The target was a WYL domain-containing protein from Pseudomonadota: MPSALIDRAIRETRPLRFVYHGSLRVVEPQCHGRGHRGTELLRGRQVNGGEPSERLFDVGQMSDLALLDGRFEGPGRNYRRNDSAMAEVFCQL

The starting design was a 94-residue minibinder: NYFKLVLEIVEKYGLKVLLDVMKQLKKLKGKSNEEKIEKITKFLSKKYGIEKKKARKFVEIFLPDGGDDHLYDAIRNVKDLFKRVKKELKKRKQ

The predicted pose of the binder on its target:
Amino acid sequence: MPSALIDRAIRETRPLRFVYHGSLRVVEPQCHGRGHRGTELLRGRQVNGGEPSERLFDVGQMSDLALLDGRFEGPGRNYRRNDSAMAEVFCQL
Amino acid sequence: NYFKLVLEIVEKYGLKVLLDVMKQLKKLKGKSNEEKIEKITKFLSKKYGIEKKKARKFVEIFLPDGGDDHLYDAIRNVKDLFKRVKKELKKRKQ
Repeated sequence: MPSALIDRAIRETRPLRFVYHGSLRVVEPQCHGRGHRGTELLRGRQVNGGEPSERLFDVGQMSDLALLDGRFEGPGRNYRRNDSAMAEVFCQL
Repeated sequence: NYFKLVLEIVEKYGLKVLLDVMKQLKKLKGKSNEEKIEKITKFLSKKYGIEKKKARKFVEIFLPDGGDDHLYDAIRNVKDLFKRVKKELKKRKQ
């Protein structure tokens, strides 16, 4: 199940890989939850293809989701628990 | 499938529809996510004649739920899909 894989990645501090808007994304997940309109969302730091950046992803627009090996160090400086984008948090760092 | 809707809109109305979404997002900087969705939906319906329900679904691809956050980058989402749509249309013409 995609949601379980995301939550596992968060708990184990492991990167995720997925295709999003036509590009491969390698993302260090931070917060997985449901947005205020009911959308399943992932907040994470994208680390491939240039300078790392914090992004918000619609899980329903992902494809080819996979859990990668290795561990990332904890959240970046912009991380905030109980992300304001989430009406309900399923799992977070 | 969100990409199917994007292709449908662009095939019917042209790539300029995506440029207009970016322009509107820039004009609406600082507004709430719901206001951005409502105003861009209305704009697209008025300018292109797109049915309101379909136009809203289209706009929501770029402005996912939770979009008031300063880390959100709707303009980057539009740019990414612009590039993907161009590639797909080129493939279909070969």

The site lay mainly across the target's strands and loops, with basic R25, R37, R43 and R55 alongside hydrophobic L56 and the ring of H21. The binder met it mostly through helix 5 and the preceding loop, helped by helices 1 and 4. All structures and binding effects here were computed, not measured.

## Candidate 1: R84A

The modeled complex suggested that R84A tightened binding relative to the starting design. In helix 5, the arginine had rested against target G22, whereas alanine only grazed target H21 and G22. Shedding a positive charge near a basic site may have helped, and binder D65 also gained a hydrogen bond to target T39. This became the baseline.

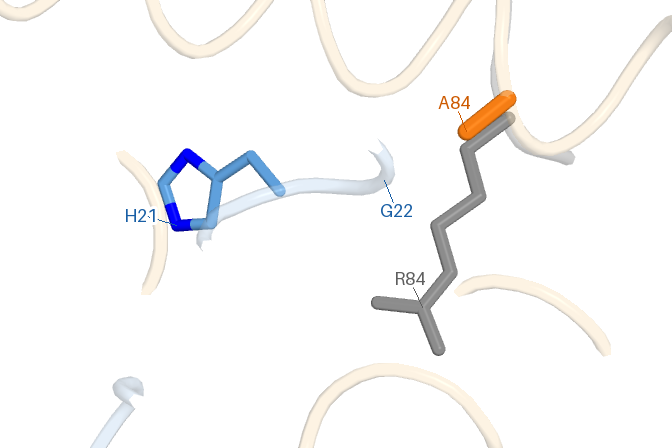
R84A beside target H21 and G22, with the old side chain gray, the new one orange and target residues blue. In every panel, a dashed line is a polar contact in that particular model; the text follows the consensus of the predictions, so the two can differ.

## Candidate 2: L25I+D73E

The model suggested that L25I+D73E left affinity far lower than before. Binder L25 had made no persistent contact, while D73 in helix 5 had lain against target R55. The variant could not be placed reliably, perhaps because glutamate was too long, although neither mutation was isolated. Both were dropped.

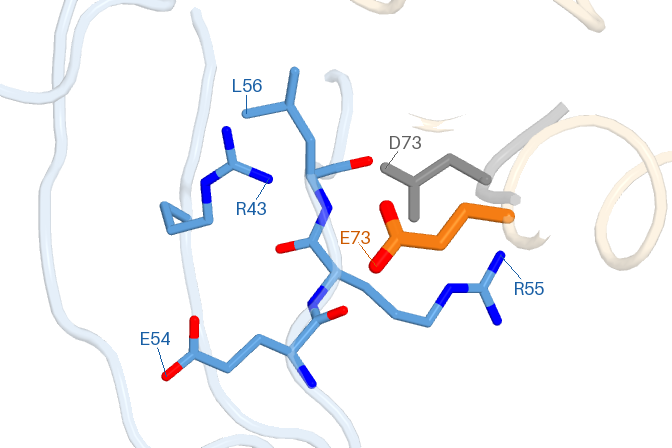
D73E overlaid on the baseline pose, with target R43, R55 and L56.

## Candidate 3: D68L

The predicted interaction of the D68L variant lost much of the baseline's strength. The binder's loop aspartate had hydrogen-bonded to target S84, which a leucine side chain cannot do, and no dependable pose emerged. The aspartate may also have shaped the loop, and it stayed.

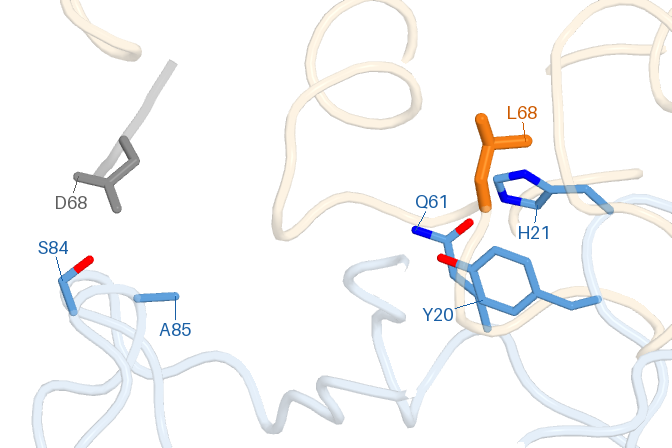
D68L overlaid on the baseline pose, with target S84 and A85.

## Candidate 4: R76E+N77D

Placed in the baseline, R76E+N77D shifted predicted binding unfavorably. In helix 5, E76 removed a positive charge near target R55, but gave up the arginine's packing there and its hydrogen bond to target S53. Binder D77 still touched target H21 and turned a hydrogen bond with target R55 into a salt bridge. Better charge matching evidently was not enough, and the pair was discarded.

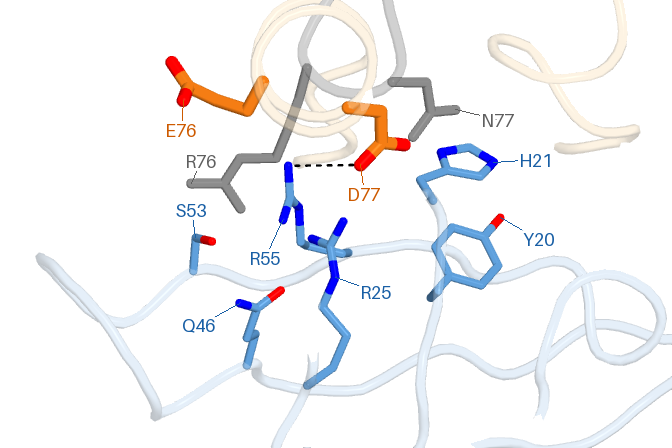
R76E+N77D with target H21, S53 and R55.

## Candidate 5: E35V+I37V+L63V+R76E

Taken together, E35V+I37V+L63V+R76E appeared to favor binding in the model. Binder position 35 stayed off the interface, and positions 37 and 63 only brushed target R37 before and after. E76 again lost the bond to target S53 and scarcely reached target R55, while binder E60 newly settled against target R37.

Relief of charge repulsion was plausible, but no single mutation could be credited. Since R76E was tolerated here, suspicion for the previous loss shifted toward N77D or that particular pairing. All four mutations entered the baseline.

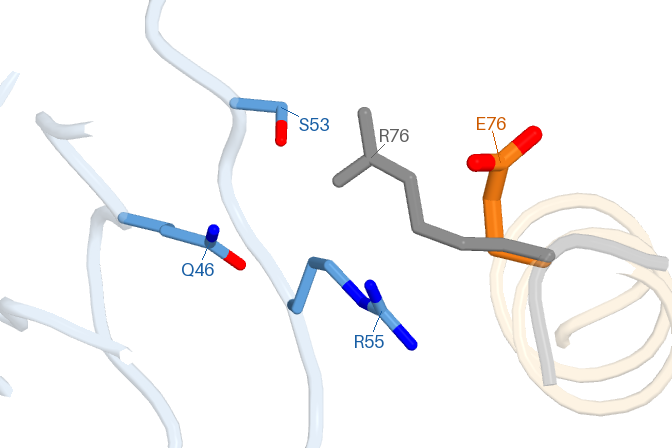
R76E with target Q46, S53 and R55.

## Candidate 6: D65M+K91R

The modeled complex suggested that D65M+K91R tightened binding over the baseline. Binder D65 had hydrogen-bonded along the target backbone from H36 to T39. Methionine traded that network for hydrophobic contact with target L56. Binder P64 left target L56, lay against target D58 and gained a backbone hydrogen bond to target T39, while binder E34 lost its salt bridge to target R37.

Binder position 91 had no lasting contact in either form, so the rearranged loop was the likelier cause. Both mutations were carried forward.

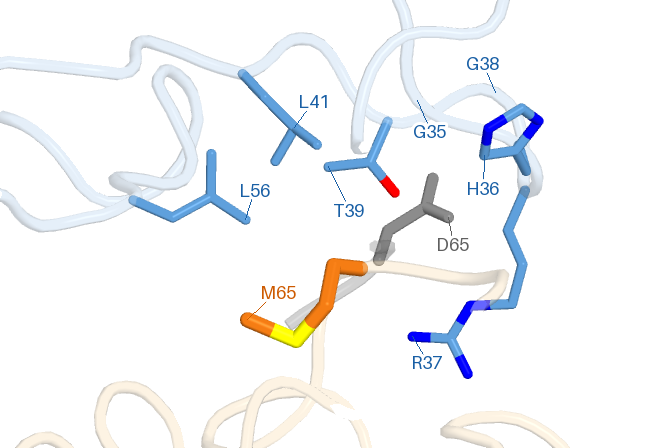
D65M with target G35 through T39, L41 and L56.

## Candidate 7: D73G+A84H

The model suggested that D73G+A84H left affinity much lower. By now binder D73 formed a salt bridge with target R43, lay against target R55 and L56, and hydrogen-bonded to the latter's backbone. Binder A84 was peripheral. No reliable complex emerged, plausibly because glycine removed that anchor and weakened the helix. The baseline stood.

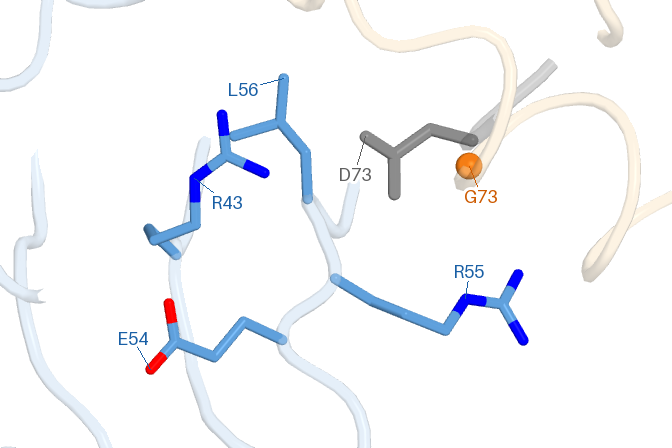
D73G overlaid on the baseline pose, with target R43, R55 and L56.

## Candidate 8: D68K

The D68K variant's computed interaction was far weaker than the baseline's. Neither residue held a steady target contact, yet binder P64 lost target T39 and D58, and binder M65 lost target L56. Together with the leucine result, this suggested that aspartate supported the loop's binding conformation. D68 was kept.

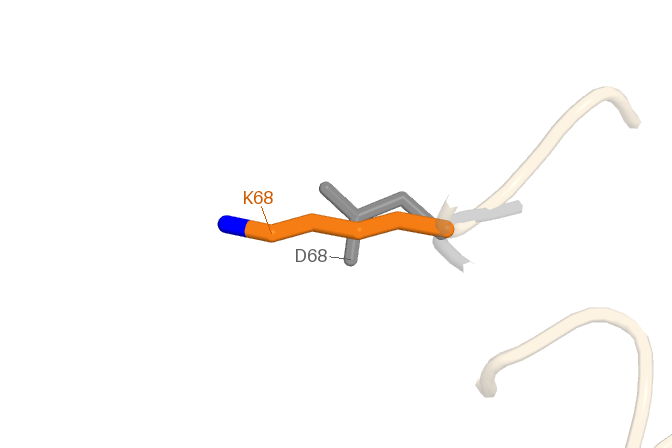
D68K, with no target residue near enough to be drawn.

## Candidate 9: E60R+P64N+G67I+D80K

Introduced into the baseline, E60R+P64N+G67I+D80K shifted predicted binding sharply for the worse. Binder D80 had paired with target R25 and R55, and binder E60 had leaned on target R37, so both charge reversals invited repulsion. Replacing proline and glycine could also have distorted the loop. Without a trustworthy pose the causes were inseparable, and the set was rejected.

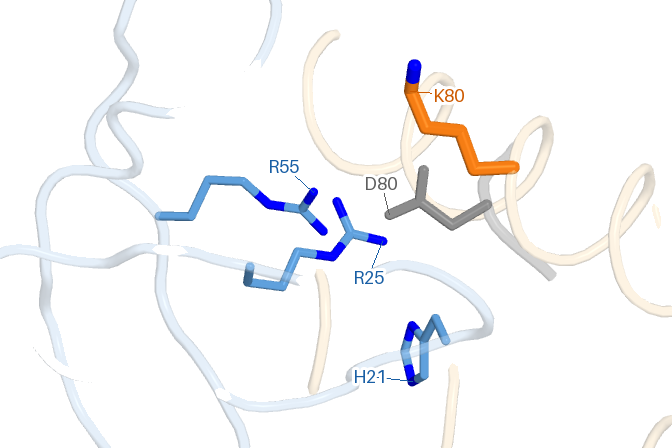
D80K overlaid on the baseline pose, with target H21, R25 and R55.

## Candidate 10: Y2E+I61V+P64G+H70E

As a group, Y2E+I61V+P64G+H70E appeared to disfavor modeled binding strongly. Three binder rings disappeared: Y2 had lain on target H21 and Q61, P64 on target D58, and H70 on target L56 and A85. Binder I61 had bonded to target Q61 through its backbone. Lost packing and a looser loop might explain why no convincing pose was found. None was retained.

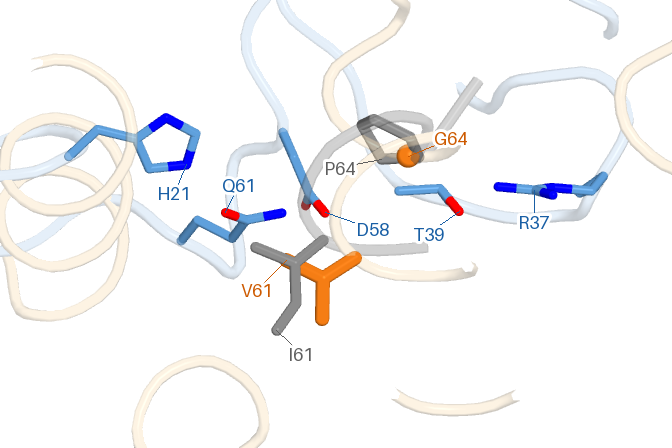
I61V+P64G overlaid on the baseline pose, with target R37, T39, D58 and Q61.

## Candidate 11: V63L+H70P

The modeled complex suggested that V63L+H70P loosened binding greatly. The restored leucine kept the backbone hydrogen bond to target R37, but proline lost the histidine's packing on target L56 and A85. Binder D69 and Y72 took up target R43 and L56 respectively, while binder D73 lost its salt bridge and hydrogen bond. Proline may have altered the approach of helix 5. The pair was set aside.

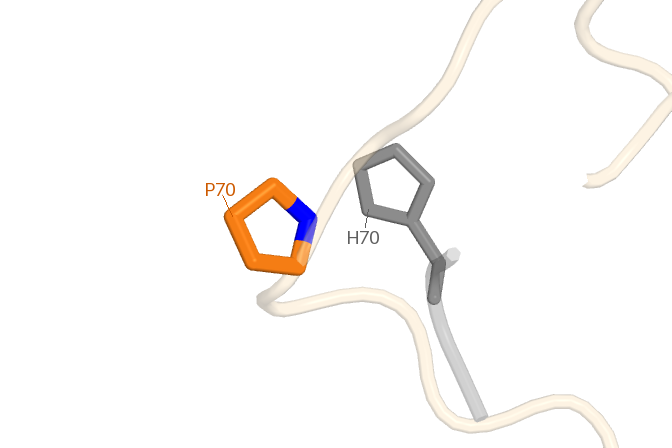
H70P, with the old binder overlaid on the new pose and no target residue near enough to be drawn.

## Candidate 12: E60R+P64V

According to the model, E60R+P64V left affinity far below the baseline's. Arginine put a positive charge where binder E60 had met target R37. Valine replaced a proline whose rigidity probably aligned its backbone hydrogen bonds to target R37 and T39. Either could explain the uncertain placement, and neither was kept.

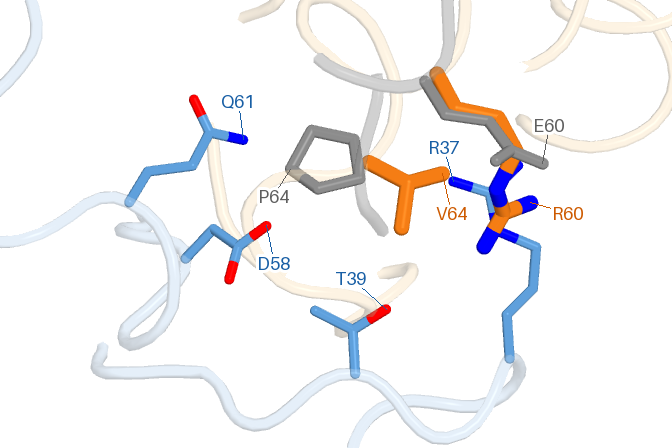
E60R+P64V overlaid on the baseline pose, with target R37, T39 and D58.

## Candidate 13: I61Y+H70F

The I61Y+H70F variant lost much of the baseline's predicted binding strength. Tyrosine added bulk where the binder backbone had bonded to target Q61, and phenylalanine removed the polarity of the ring that had covered target L56 and A85. The pose was too uncertain to show which mattered. Both were dropped.

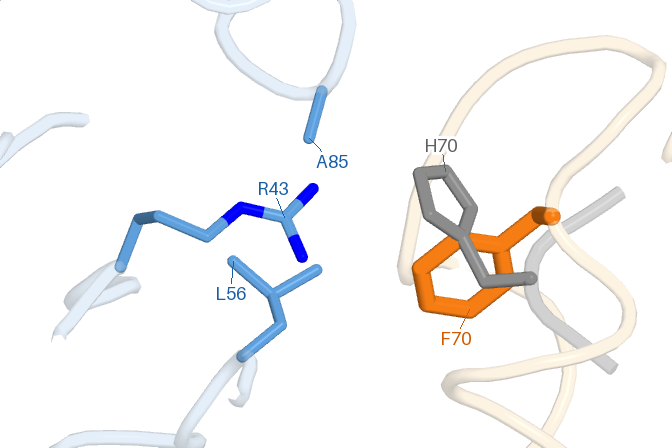
H70F with target R43, L56 and A85.

## Candidate 14: M22K+D73Q

Added to the baseline, M22K+D73Q shifted computed binding very unfavorably. Neutral glutamine could not reproduce the salt bridge from binder D73 to target R43. Binder M22 lay off the interface in helix 2, though lysine there might have disturbed the fold. No reliable pose resulted, and the baseline stood.

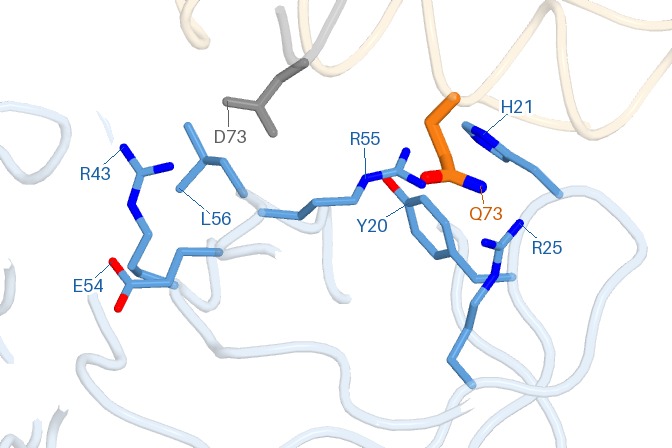
D73Q overlaid on the baseline pose, with target R43, R55 and L56.

## Candidate 15: R56A+V63I+D73H+D80G

In combination, R56A+V63I+D73H+D80G appeared to disfavor predicted binding heavily. R56A removed a like charge near target R37, and V63I was conservative. However, the binder lost both helix 5 carboxylates that had engaged target R25, R43 and R55, which probably outweighed any relief. The variant had no dependable pose and was discarded.

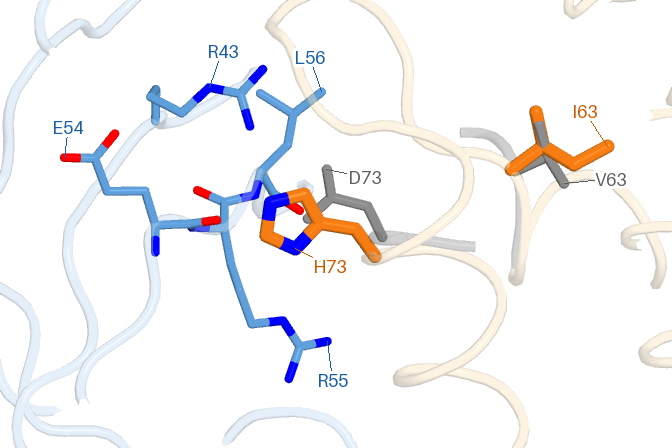
V63I+D73H overlaid on the baseline pose, with target R43, R55 and L56.

## Candidate 16: E34N

The modeling suggested that E34N loosened binding severely. Binder E34, in helix 3, had only skimmed target R37, yet the variant could not be placed with confidence. Longer-range attraction may have mattered, but the contacts did not explain so large a loss. E34 stayed.

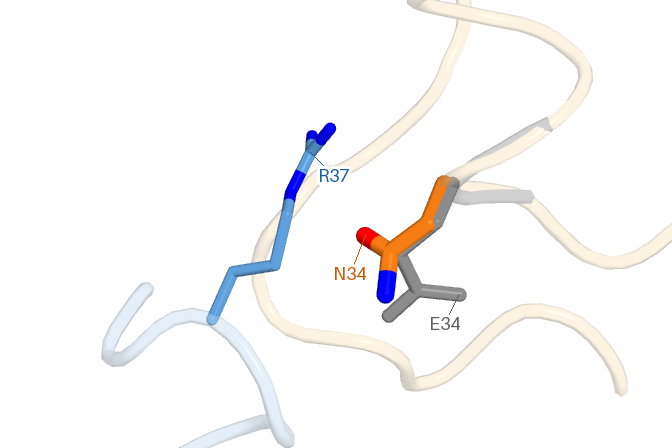
E34N overlaid on the baseline pose, with target R37.

## Candidate 17: E60K

The model suggested that E60K left affinity far lower than before. Lysine replaced the helix 4 glutamate resting on target R37, and the pose became unreliable. This single mutation pointed to charge repulsion, consistent with both candidates containing E60R. It was rejected.

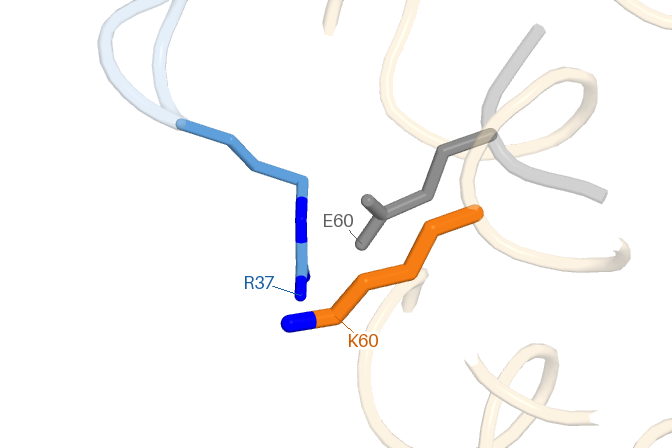
E60K with target R37.

## The resulting design

The best design was candidate 6, carrying E35V+I37V+L63V+D65M+R76E+R84A+K91R: NYFKLVLEIVEKYGLKVLLDVMKQLKKLKGKSNEVKVEKITKFLSKKYGIEKKKARKFVEIFVPMGGDDHLYDAIENVKDLFKAVKKELKRRKQ

Its interface was modeled with confidence, and its predicted binding was far better than the starting design's.

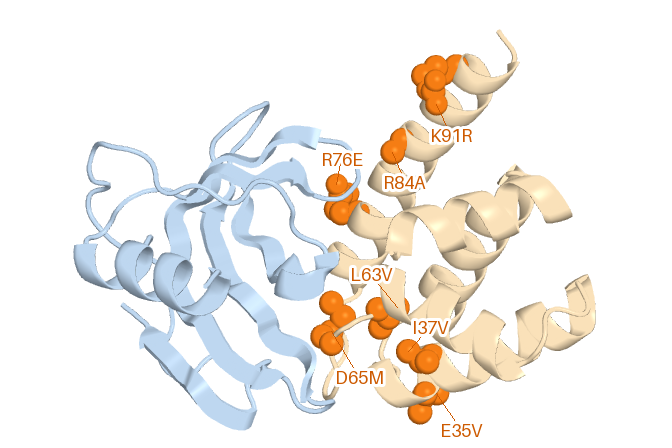
The whole final complex, with the target pale blue, the binder pale orange and side chains differing from the start as orange spheres.

The predictions favored acidic binder residues facing the target's arginines: D73 at target R43, D80 at target R25 and R55, and E60 at target R37. Every replacement of D73 fared badly, though always alongside other mutations. Around these charges, binder Y2, N77 and L81 covered target H21, with neutral N77 also hydrogen-bonding to target R55. Hydrophobic M65 and the H70 ring of the binder covered target L56, while the backbones of binder I61, V63 and P64 bonded to target Q61, R37 and T39.

The predictions argued against adding positive charge opposite this basic surface, stripping away those carboxylates, or replacing binder P64 and H70. They also favored keeping binder D68 and E34, which mattered greatly despite having little direct contact in the final complex.